The target was a helix-turn-helix protein from Pedobacter africanus.

Target sequence: MRIVLTQIENTYDLELMEQQFYTELGIAIRSHRRSKNLSQDYMAKKLNISQTAYSKIEAGKSGFSAFRLRHIFKLLGIDPRIIIAPILEG

Starting nanobody, numbered sequentially along the chain: QVQLVESGGGLVQAGDSLRLSCAASGRTETIGVMGWFRQAPGKERERVASIGAKSGRTDYADSVKGRFTISRDNAKRTLYLQMNTLKPEDTAVYYCAALDINRRFYWGQGTQVTVSS

Here is the predicted structure of the unmutated complex.
Amino acid sequence: MRIVLTQIENTYDLELMEQQFYTELGIAIRSHRRSKNLSQDYMAKKLNISQTAYSKIEAGKSGFSAFRLRHIFKLLGIDPRIIIAPILEG
Amino acid sequence: QVQLVESGGGLVQAGDSLRLSCAASGRTETIGVMGWFRQAPGKERERVASIGAKSGRTDYADSVKGRFTISRDNAKRTLYLQMNTLKPEDTAVYYCAALDINRRFYWGQGTQVTVSS
Repeated sequence: MRIVLTQIENTYDLELMEQQFYTELGIAIRSHRRSKNLSQDYMAKKLNISQTAYSKIEAGKSGFSAFRLRHIFKLLGIDPRIIIAPILEG
Repeated sequence: QVQLVESGGGLVQAGDSLRLSCAASGRTETIGVMGWFRQAPGKERERVASIGAKSGRTDYADSVKGRFTISRDNAKRTLYLQMNTLKPEDTAVYYCAALDINRRFYWGQGTQVTVSS
């Protein structure tokens, strides 16, 4: 529990790496959406969110629940085990 | 279930170069970001450099920009940190880190880098 510990770990730097992760995920999602010729508005409507909220997901500026992420993968036909890994490995 | 093993640390003099390696094994296909952190005695662990698994985009702490280079060899599942123009303030234990799709951090056990004046 963070509150009761004298932290010698910089949590800000961990948050930076997590932010970079959301950016990587957003890039991958955008790439798959564009390959299917789908608009951001289409995705937003299917997810029952605003287009602005969807755009933030692809930009890596919004975290998302495991449920929402799974729904995005289903809409795009993406295997979650390979969405992030470089294509050359798989 | 990802394992990270660092190597390449050692004792060098100011101005020297050193290259760290991090071998990744296990279920690496879900790793989204990899990076290097360091921790000097009595200080917080800080991020040094990171690289996106999909994009290859890099990010560096200001203190190492222009001197350190992060790179990866996907075929070897290996992450590198090339450290040039080393300074005594770079003395630390260097850790390899990976962040997977489940937002779990994986850490190596670290490799000591000591830069003498």

All structures and effects on binding were predicted by a model, and none was measured.

## Mutant 1: Arg103Tyr

Arg103, in the binder's CDR3, lay against target Tyr22 and hydrogen-bonded to it and to the Phe64 backbone. With tyrosine there, the model judged binding less likely, so the starting design remained the template, the running best on which edits were made. The mutant could not be placed reliably, leaving the cause uncertain.

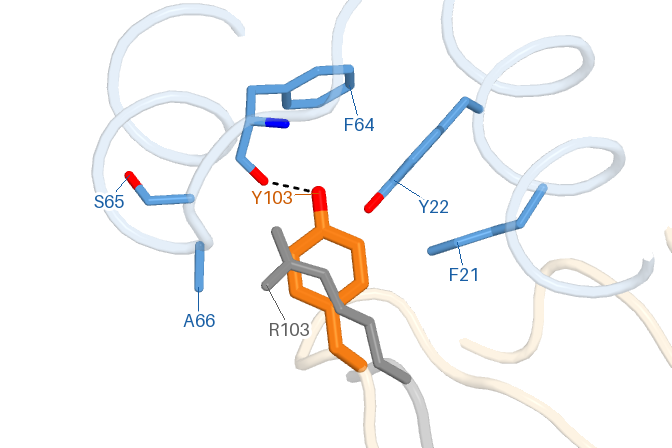
Arg103Tyr near target Tyr22 and Phe64, with the old side chain gray, the new one orange and target residues blue. The close-ups each come from a single predicted structure, whose polar contacts are dashed; the discussion ignores those that don't recur across predictions.

## Mutant 2: Val33Gly

Val33 in CDR1 nestled among target Met17, Gln20 and Phe21. The glycine mutant was far less likely to bind, by the model, and was dropped. No dependable pose emerged, but removing the side chain probably left a gap against this helix.

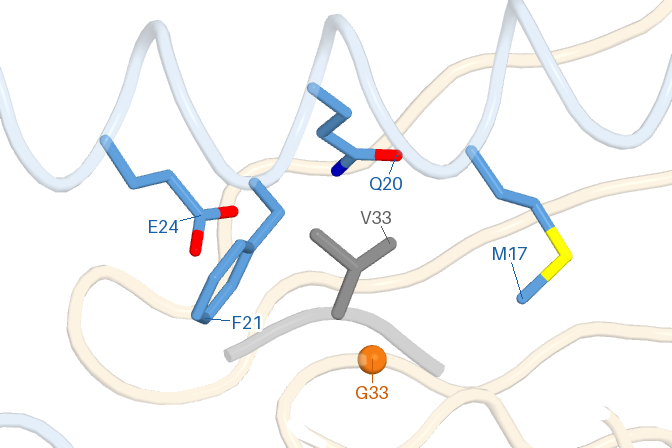
Val33Gly beside target Met17, Gln20 and Phe21.

## Mutant 3: Ser50Tyr + Leu99Arg

Ser50 in CDR2 hydrogen-bonded to target Gln20, while Leu99 in CDR3 touched target Met17, Glu18 and Phe21. Predicted binding became far less likely, and the template stood. The pose was uncertain. Crowding by tyrosine or a charge beside nonpolar residues could each have been responsible.

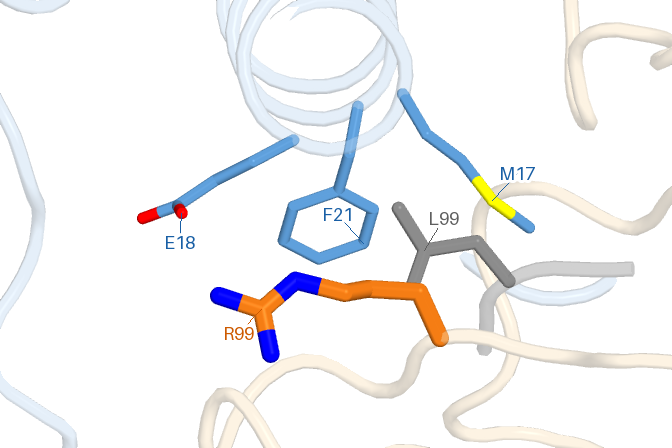
Leu99Arg with target Met17, Glu18 and Phe21.

## Mutant 4: Asp100Thr + Arg103Ile

In CDR3, Asp100 only grazed target Phe21, whereas Arg103 bonded to target Tyr22 and Phe64. The model rated this pair much less likely to bind, and neither edit was kept. No clear pose resulted. Isoleucine cannot supply arginine's side-chain hydrogen bonds, although its share of the loss was not isolated.

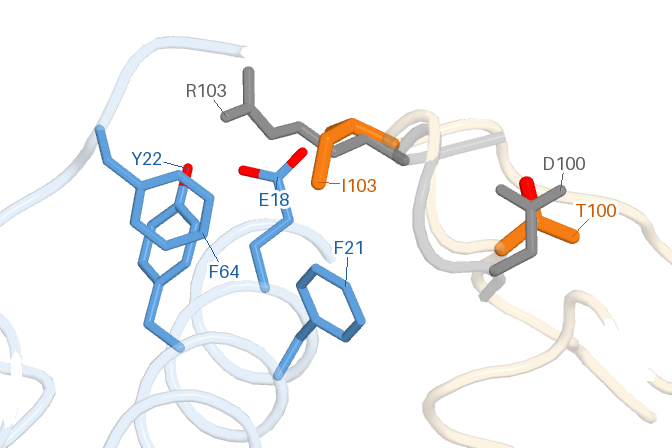
Asp100Thr + Arg103Ile near target Phe21, Tyr22 and Phe64.

## Mutant 5: Gly32Val

Gly32 in CDR1 hardly reached target Phe21, Glu24 and Ile84. Valine made binding more likely, by the model, and entered the template. It packed against target Phe21, Glu24 and Leu25. Filling this space apparently outweighed losses elsewhere, including the backbone hydrogen bond from binder Lys54 to target Glu24.

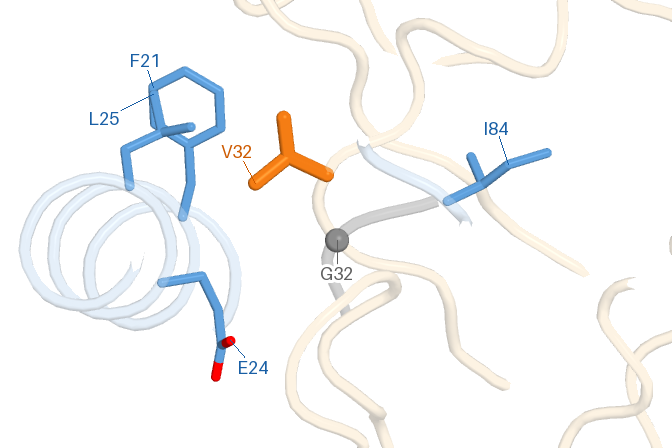
Gly32Val among target Phe21, Glu24, Leu25 and Ile84.

## Mutant 6: Arg103Tyr

In the Val32 template, binder Arg103 touched target Phe21 and hydrogen-bonded to Tyr22. The tyrosine mutant was predicted to be more likely to bind and became the template.

The pose shifted, and the ring met target Phe21, Tyr22, Phe64, Ser65 and Ala66, with hydrogen bonds to the Phe64 and Ser65 backbones. Tyrosine offers both an aromatic face and a hydroxyl, which may suit this mixed surface. Only Val32 distinguished this design from mutant 1, so the benefit of one edit depended on another.

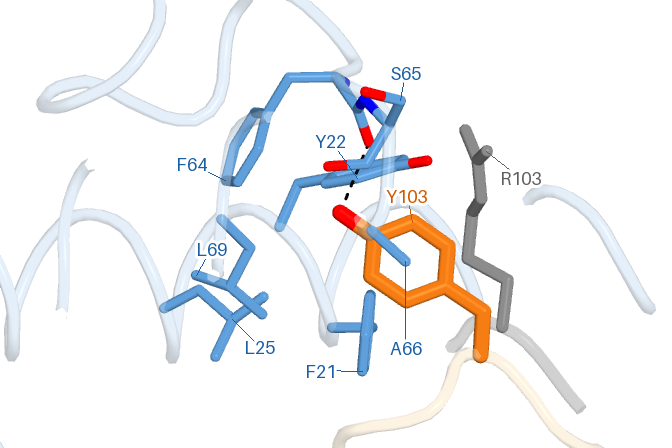
Arg103Tyr with target Phe21, Tyr22, Phe64 and Ser65.

## Mutant 7: Phe105Tyr

Phe105 in CDR3 rested on target Leu14 and Met17. Adding a hydroxyl lowered the modelled likelihood of binding, so phenylalanine stayed. Tyrosine touched target Leu14 and hydrogen-bonded to Glu18, but the pose moved and binder Tyr103 lost its bond to target Phe64. The new bond may have cost more than it returned.

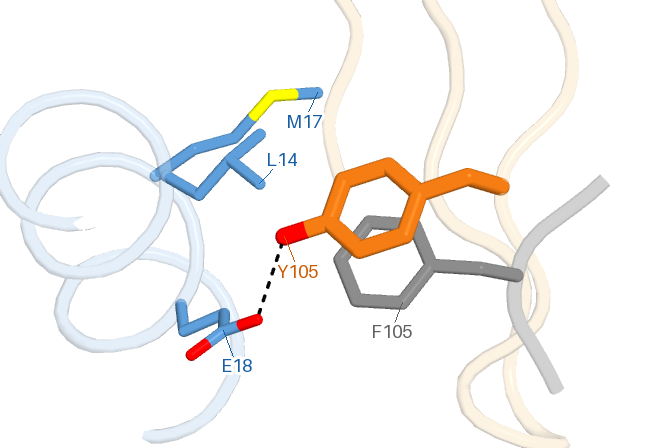
Phe105Tyr beside target Leu14, Met17 and Glu18.

## Mutant 8: Lys54Ile + Asp100Gly

Lys54 in CDR2 leaned on target Ile84, and binder Asp100 brushed target Phe21. By the model, the double mutant was more likely to bind, and both edits were carried forward.

In a shifted pose, Ile54 packed against target Glu24, Ala28 and Ile87. Its backbone and that of binder Ser55 hydrogen-bonded to Glu24, while Gly100 remained peripheral. The contacts suggested a better CDR2 fit, but glycine might also have relaxed CDR3, and neither edit was tested alone.

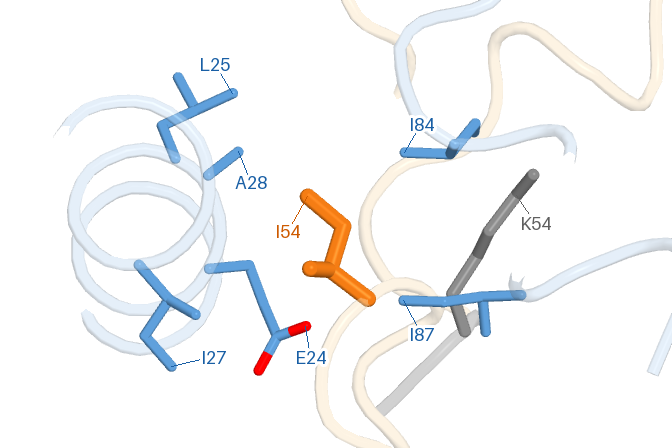
Lys54Ile near target Glu24, Ala28 and Ile87, with the old binder laid onto the new pose.

## Mutant 9: Ala53Ser + Tyr103Ser

Ala53 in CDR2 skimmed target Glu24, Ile87 and Leu88. Binder Tyr103 filled its site around target Tyr22 and Phe64, now also reaching Leu69. The serines left the design less likely to bind in the prediction and were discarded. Both made only faint contact, and losing the ring was the probable cost.

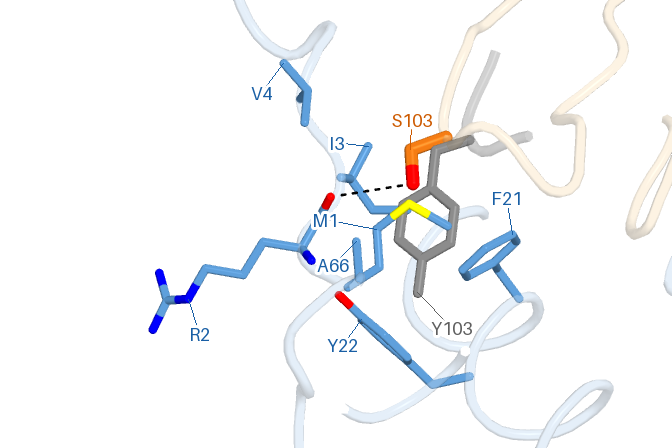
Tyr103Ser with target Phe21, Tyr22 and Ala66.

## Mutant 10: Leu99Phe + Tyr103Met

Binder Leu99 touched target Met17, Glu18 and Phe21, and Tyr103 held its packing and its bonds to the target backbone. The model found binding less likely, leaving the template unchanged. Phe99 missed target Met17, while Met103 retained target Phe21, Phe64 and Ala66 without hydrogen bonds. Either loss could have mattered.

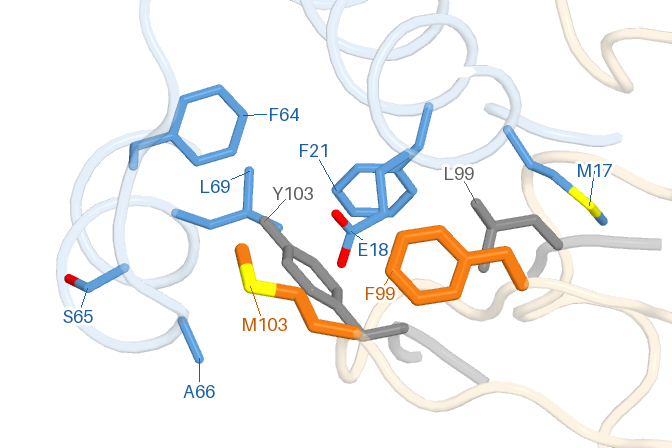
Leu99Phe + Tyr103Met near target Met17, Phe21 and Phe64.

## Mutant 11: Arg27Tyr + Arg57Asp

Arg27 in CDR1 scarcely met target Arg81, and Arg57 in CDR2 bonded through its backbone to target Gln20. The mutant was about as likely to bind as the template, by the model, and was not adopted. Tyr27 found no lasting contact. Asp57 kept the backbone bond, perhaps explaining the tolerance despite the like charge of nearby target Glu24.

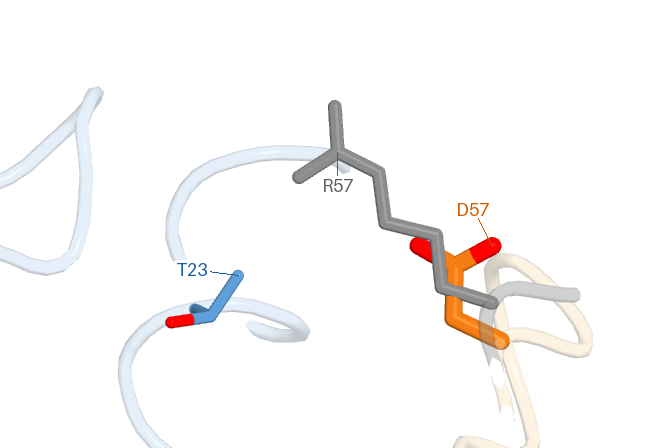
Arg57Asp beside target Thr23.

## Mutant 12: Val32Gly

Binder Val32 sat against target Phe21, Glu24 and Leu25. Reverting it made predicted binding less likely, so valine remained. Glycine made only marginal contact, and binder Leu99 lost target Met17 and Glu18. This supported the idea that valine filled a gap and helped to seat CDR3.

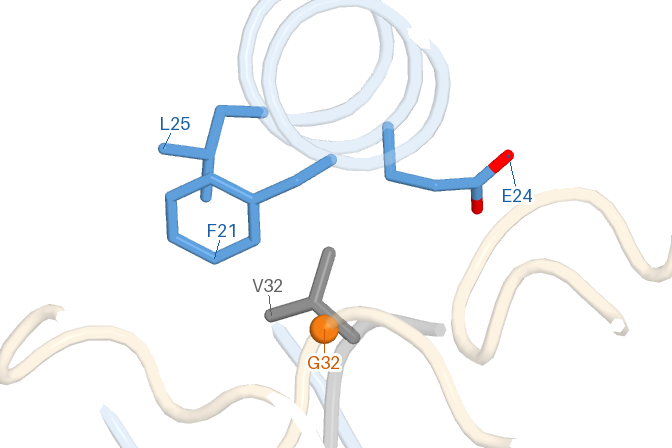
Val32Gly with target Phe21, Glu24 and Leu25.

## Mutant 13: Ala98Pro

Ala98 in CDR3 lightly touched target Met17. Proline was set aside because the model rated the mutant less likely to bind. It made no stable contact, the pose shifted, and binder Leu99 and Phe105 both lost target Glu18. Proline's restricted backbone may have displaced its neighbours.

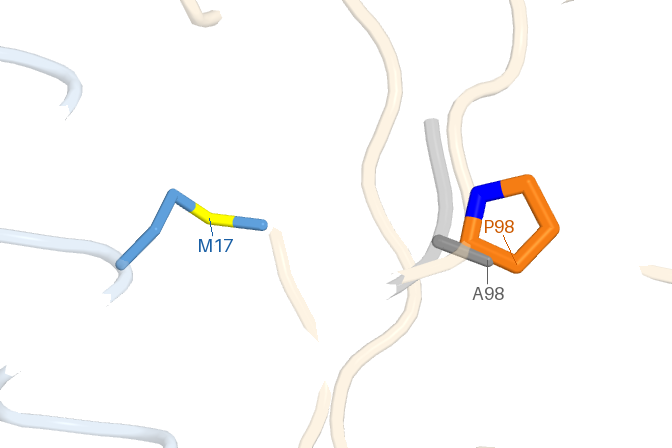
Ala98Pro near target Met17.

## Mutant 14: Ser50Gly + Ile51Phe

In CDR2, Ser50 hydrogen-bonded to target Gln20, which Ile51 only grazed. Binding became more likely, by the model, and the pair joined the template.

Neither new residue made much contact. However, binder Arg47 now hydrogen-bonded to target Gln20 as binder Arg57 let go, and binder Val33 reached target Glu24. The gain may have been indirect, and the contacts did not clearly explain it.

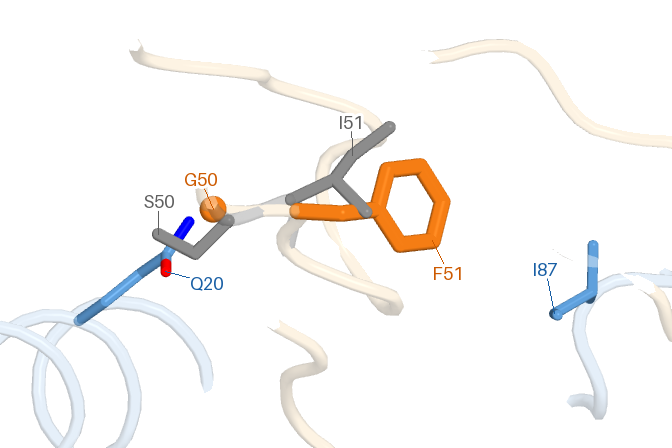
Ser50Gly + Ile51Phe with target Gln20 and Ile87.

## Mutant 15: Phe105Tyr

Binder Phe105 now covered target Leu14, Met17 and Glu18. The tyrosine mutant again came out less likely to bind in the model and was dropped. It kept those contacts and hydrogen-bonded to Glu18, but binder Tyr103 lost its packing on target Phe64 and Ser65 and its bond to Ser65. In both templates, the hydroxyl seemed to unsettle Tyr103.

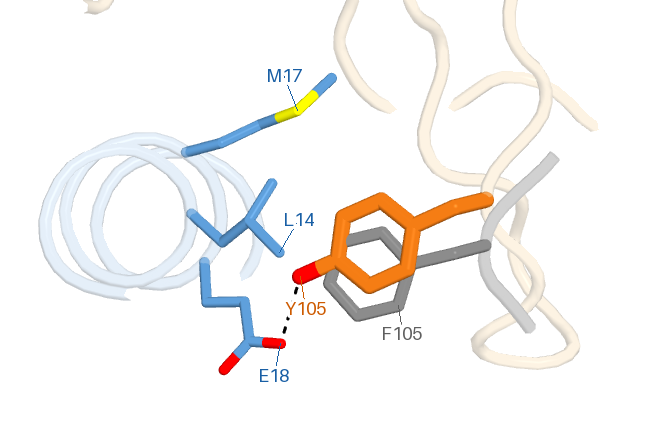
Phe105Tyr against target Leu14, Met17 and Glu18.

## Mutant 16: Tyr103Arg

Binder Tyr103 contacted target Phe21, Tyr22, Phe64, Ser65, Ala66 and Leu69. Restoring arginine reduced the computed likelihood of binding, and tyrosine stayed. Arginine hydrogen-bonded to target Tyr22, Phe64 and Ser65 but packed only against Phe21 and Ala66. Tyrosine's advantage in this template therefore probably lay in its broader packing.

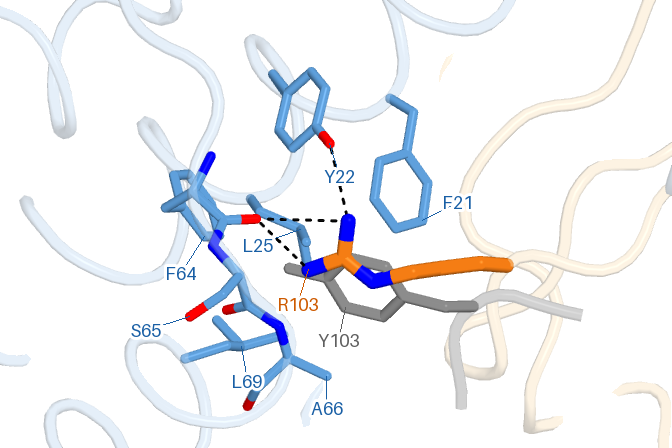
Tyr103Arg among target Phe21, Tyr22, Phe64 and Ala66.

## Mutant 17: Ile31Pro

Ile31 in CDR1 just reached target Ile84. With proline, the design was predicted to be less likely to bind and was not kept. The local contact stayed faint, but binder Arg45 lost its salt bridge to target Asp13, and Leu99 and Phe105 lost target Glu18. A stiffer loop may have altered how the binder sat.

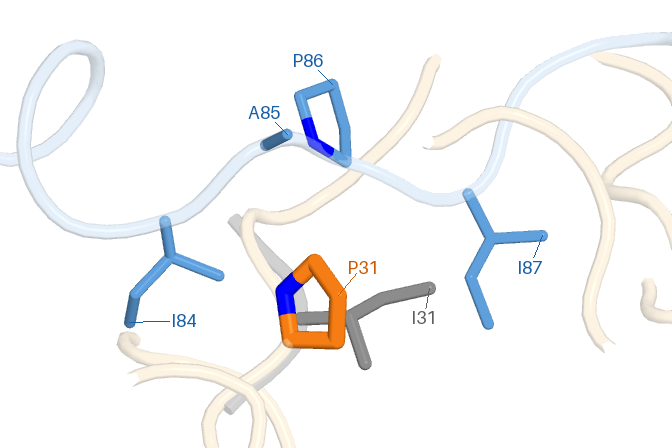
Ile31Pro near target Ile84 and Ile87.

## Mutant 18: Ile31Thr + Ile54Phe

Binder Ile31 brushed target Ile84, while Ile54 packed against target Glu24, Ala28 and Ile84. The model judged this mutant less likely to bind, and the template held. Phe54 kept the backbone bond to target Glu24 and traded Ile84 for Ile27 and Ile87. Binder Arg45 again lost its salt bridge, a possible cost that could not be assigned to either edit.

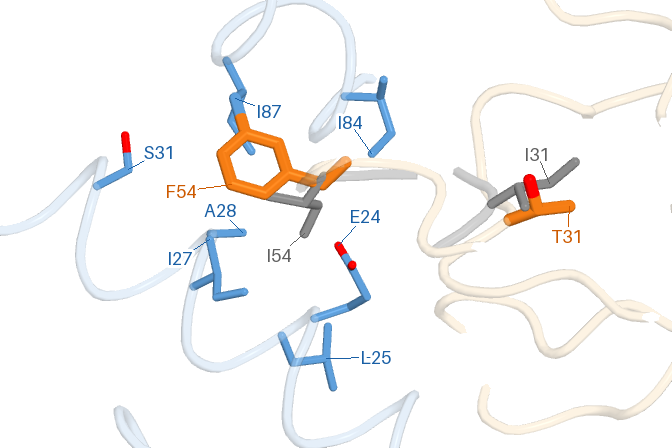
Ile31Thr + Ile54Phe with target Glu24, Ile27, Ala28 and Ile87.

## What the predictions favored

The best design was mutant 14, carrying Gly32Val + Ser50Gly + Ile51Phe + Lys54Ile + Asp100Gly + Arg103Tyr. By the model, it was far more likely to bind than the start, with a confidently predicted interface.

Final sequence: QVQLVESGGGLVQAGDSLRLSCAASGRTETIVVMGWFRQAPGKERERVAGFGAISGRTDYADSVKGRFTISRDNAKRTLYLQMNTLKPEDTAVYYCAALGINYRFYWGQGTQVTVSS

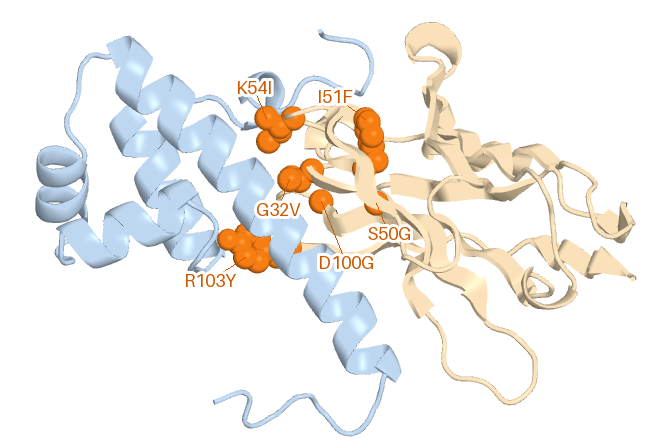
The final complex, with the target pale blue, the binder pale orange and side chains that differ from the start as orange spheres.

The predictions favored nonpolar cover along the target helix bearing Leu14, Met17, Phe21 and Leu25. The binder supplied it with valines at 32 and 33, leucine at 99, and aromatic rings at 37, 105 and 107. Once Val32 was present, tyrosine was preferred at 103, where it combined broad packing with hydrogen bonds to the backbone of target Phe64 and Ser65.

Polar contacts bordered this core: binder Arg45 paired with target Asp13, binder Arg47 with target Gln20, and the backbone of binder residues 53 to 55 with target Glu24. In the binder, Ile54 with Gly100, and Gly50 with Phe51, were favored as pairs, with their separate contributions unknown.

The predictions argued against glycine at binder positions 32 and 33, proline at 31 and 98, and tyrosine at 105, whose extra hydrogen bond came with lost contacts elsewhere. Replacing Leu99 with arginine or phenylalanine also fared poorly, though each was tried only alongside another edit.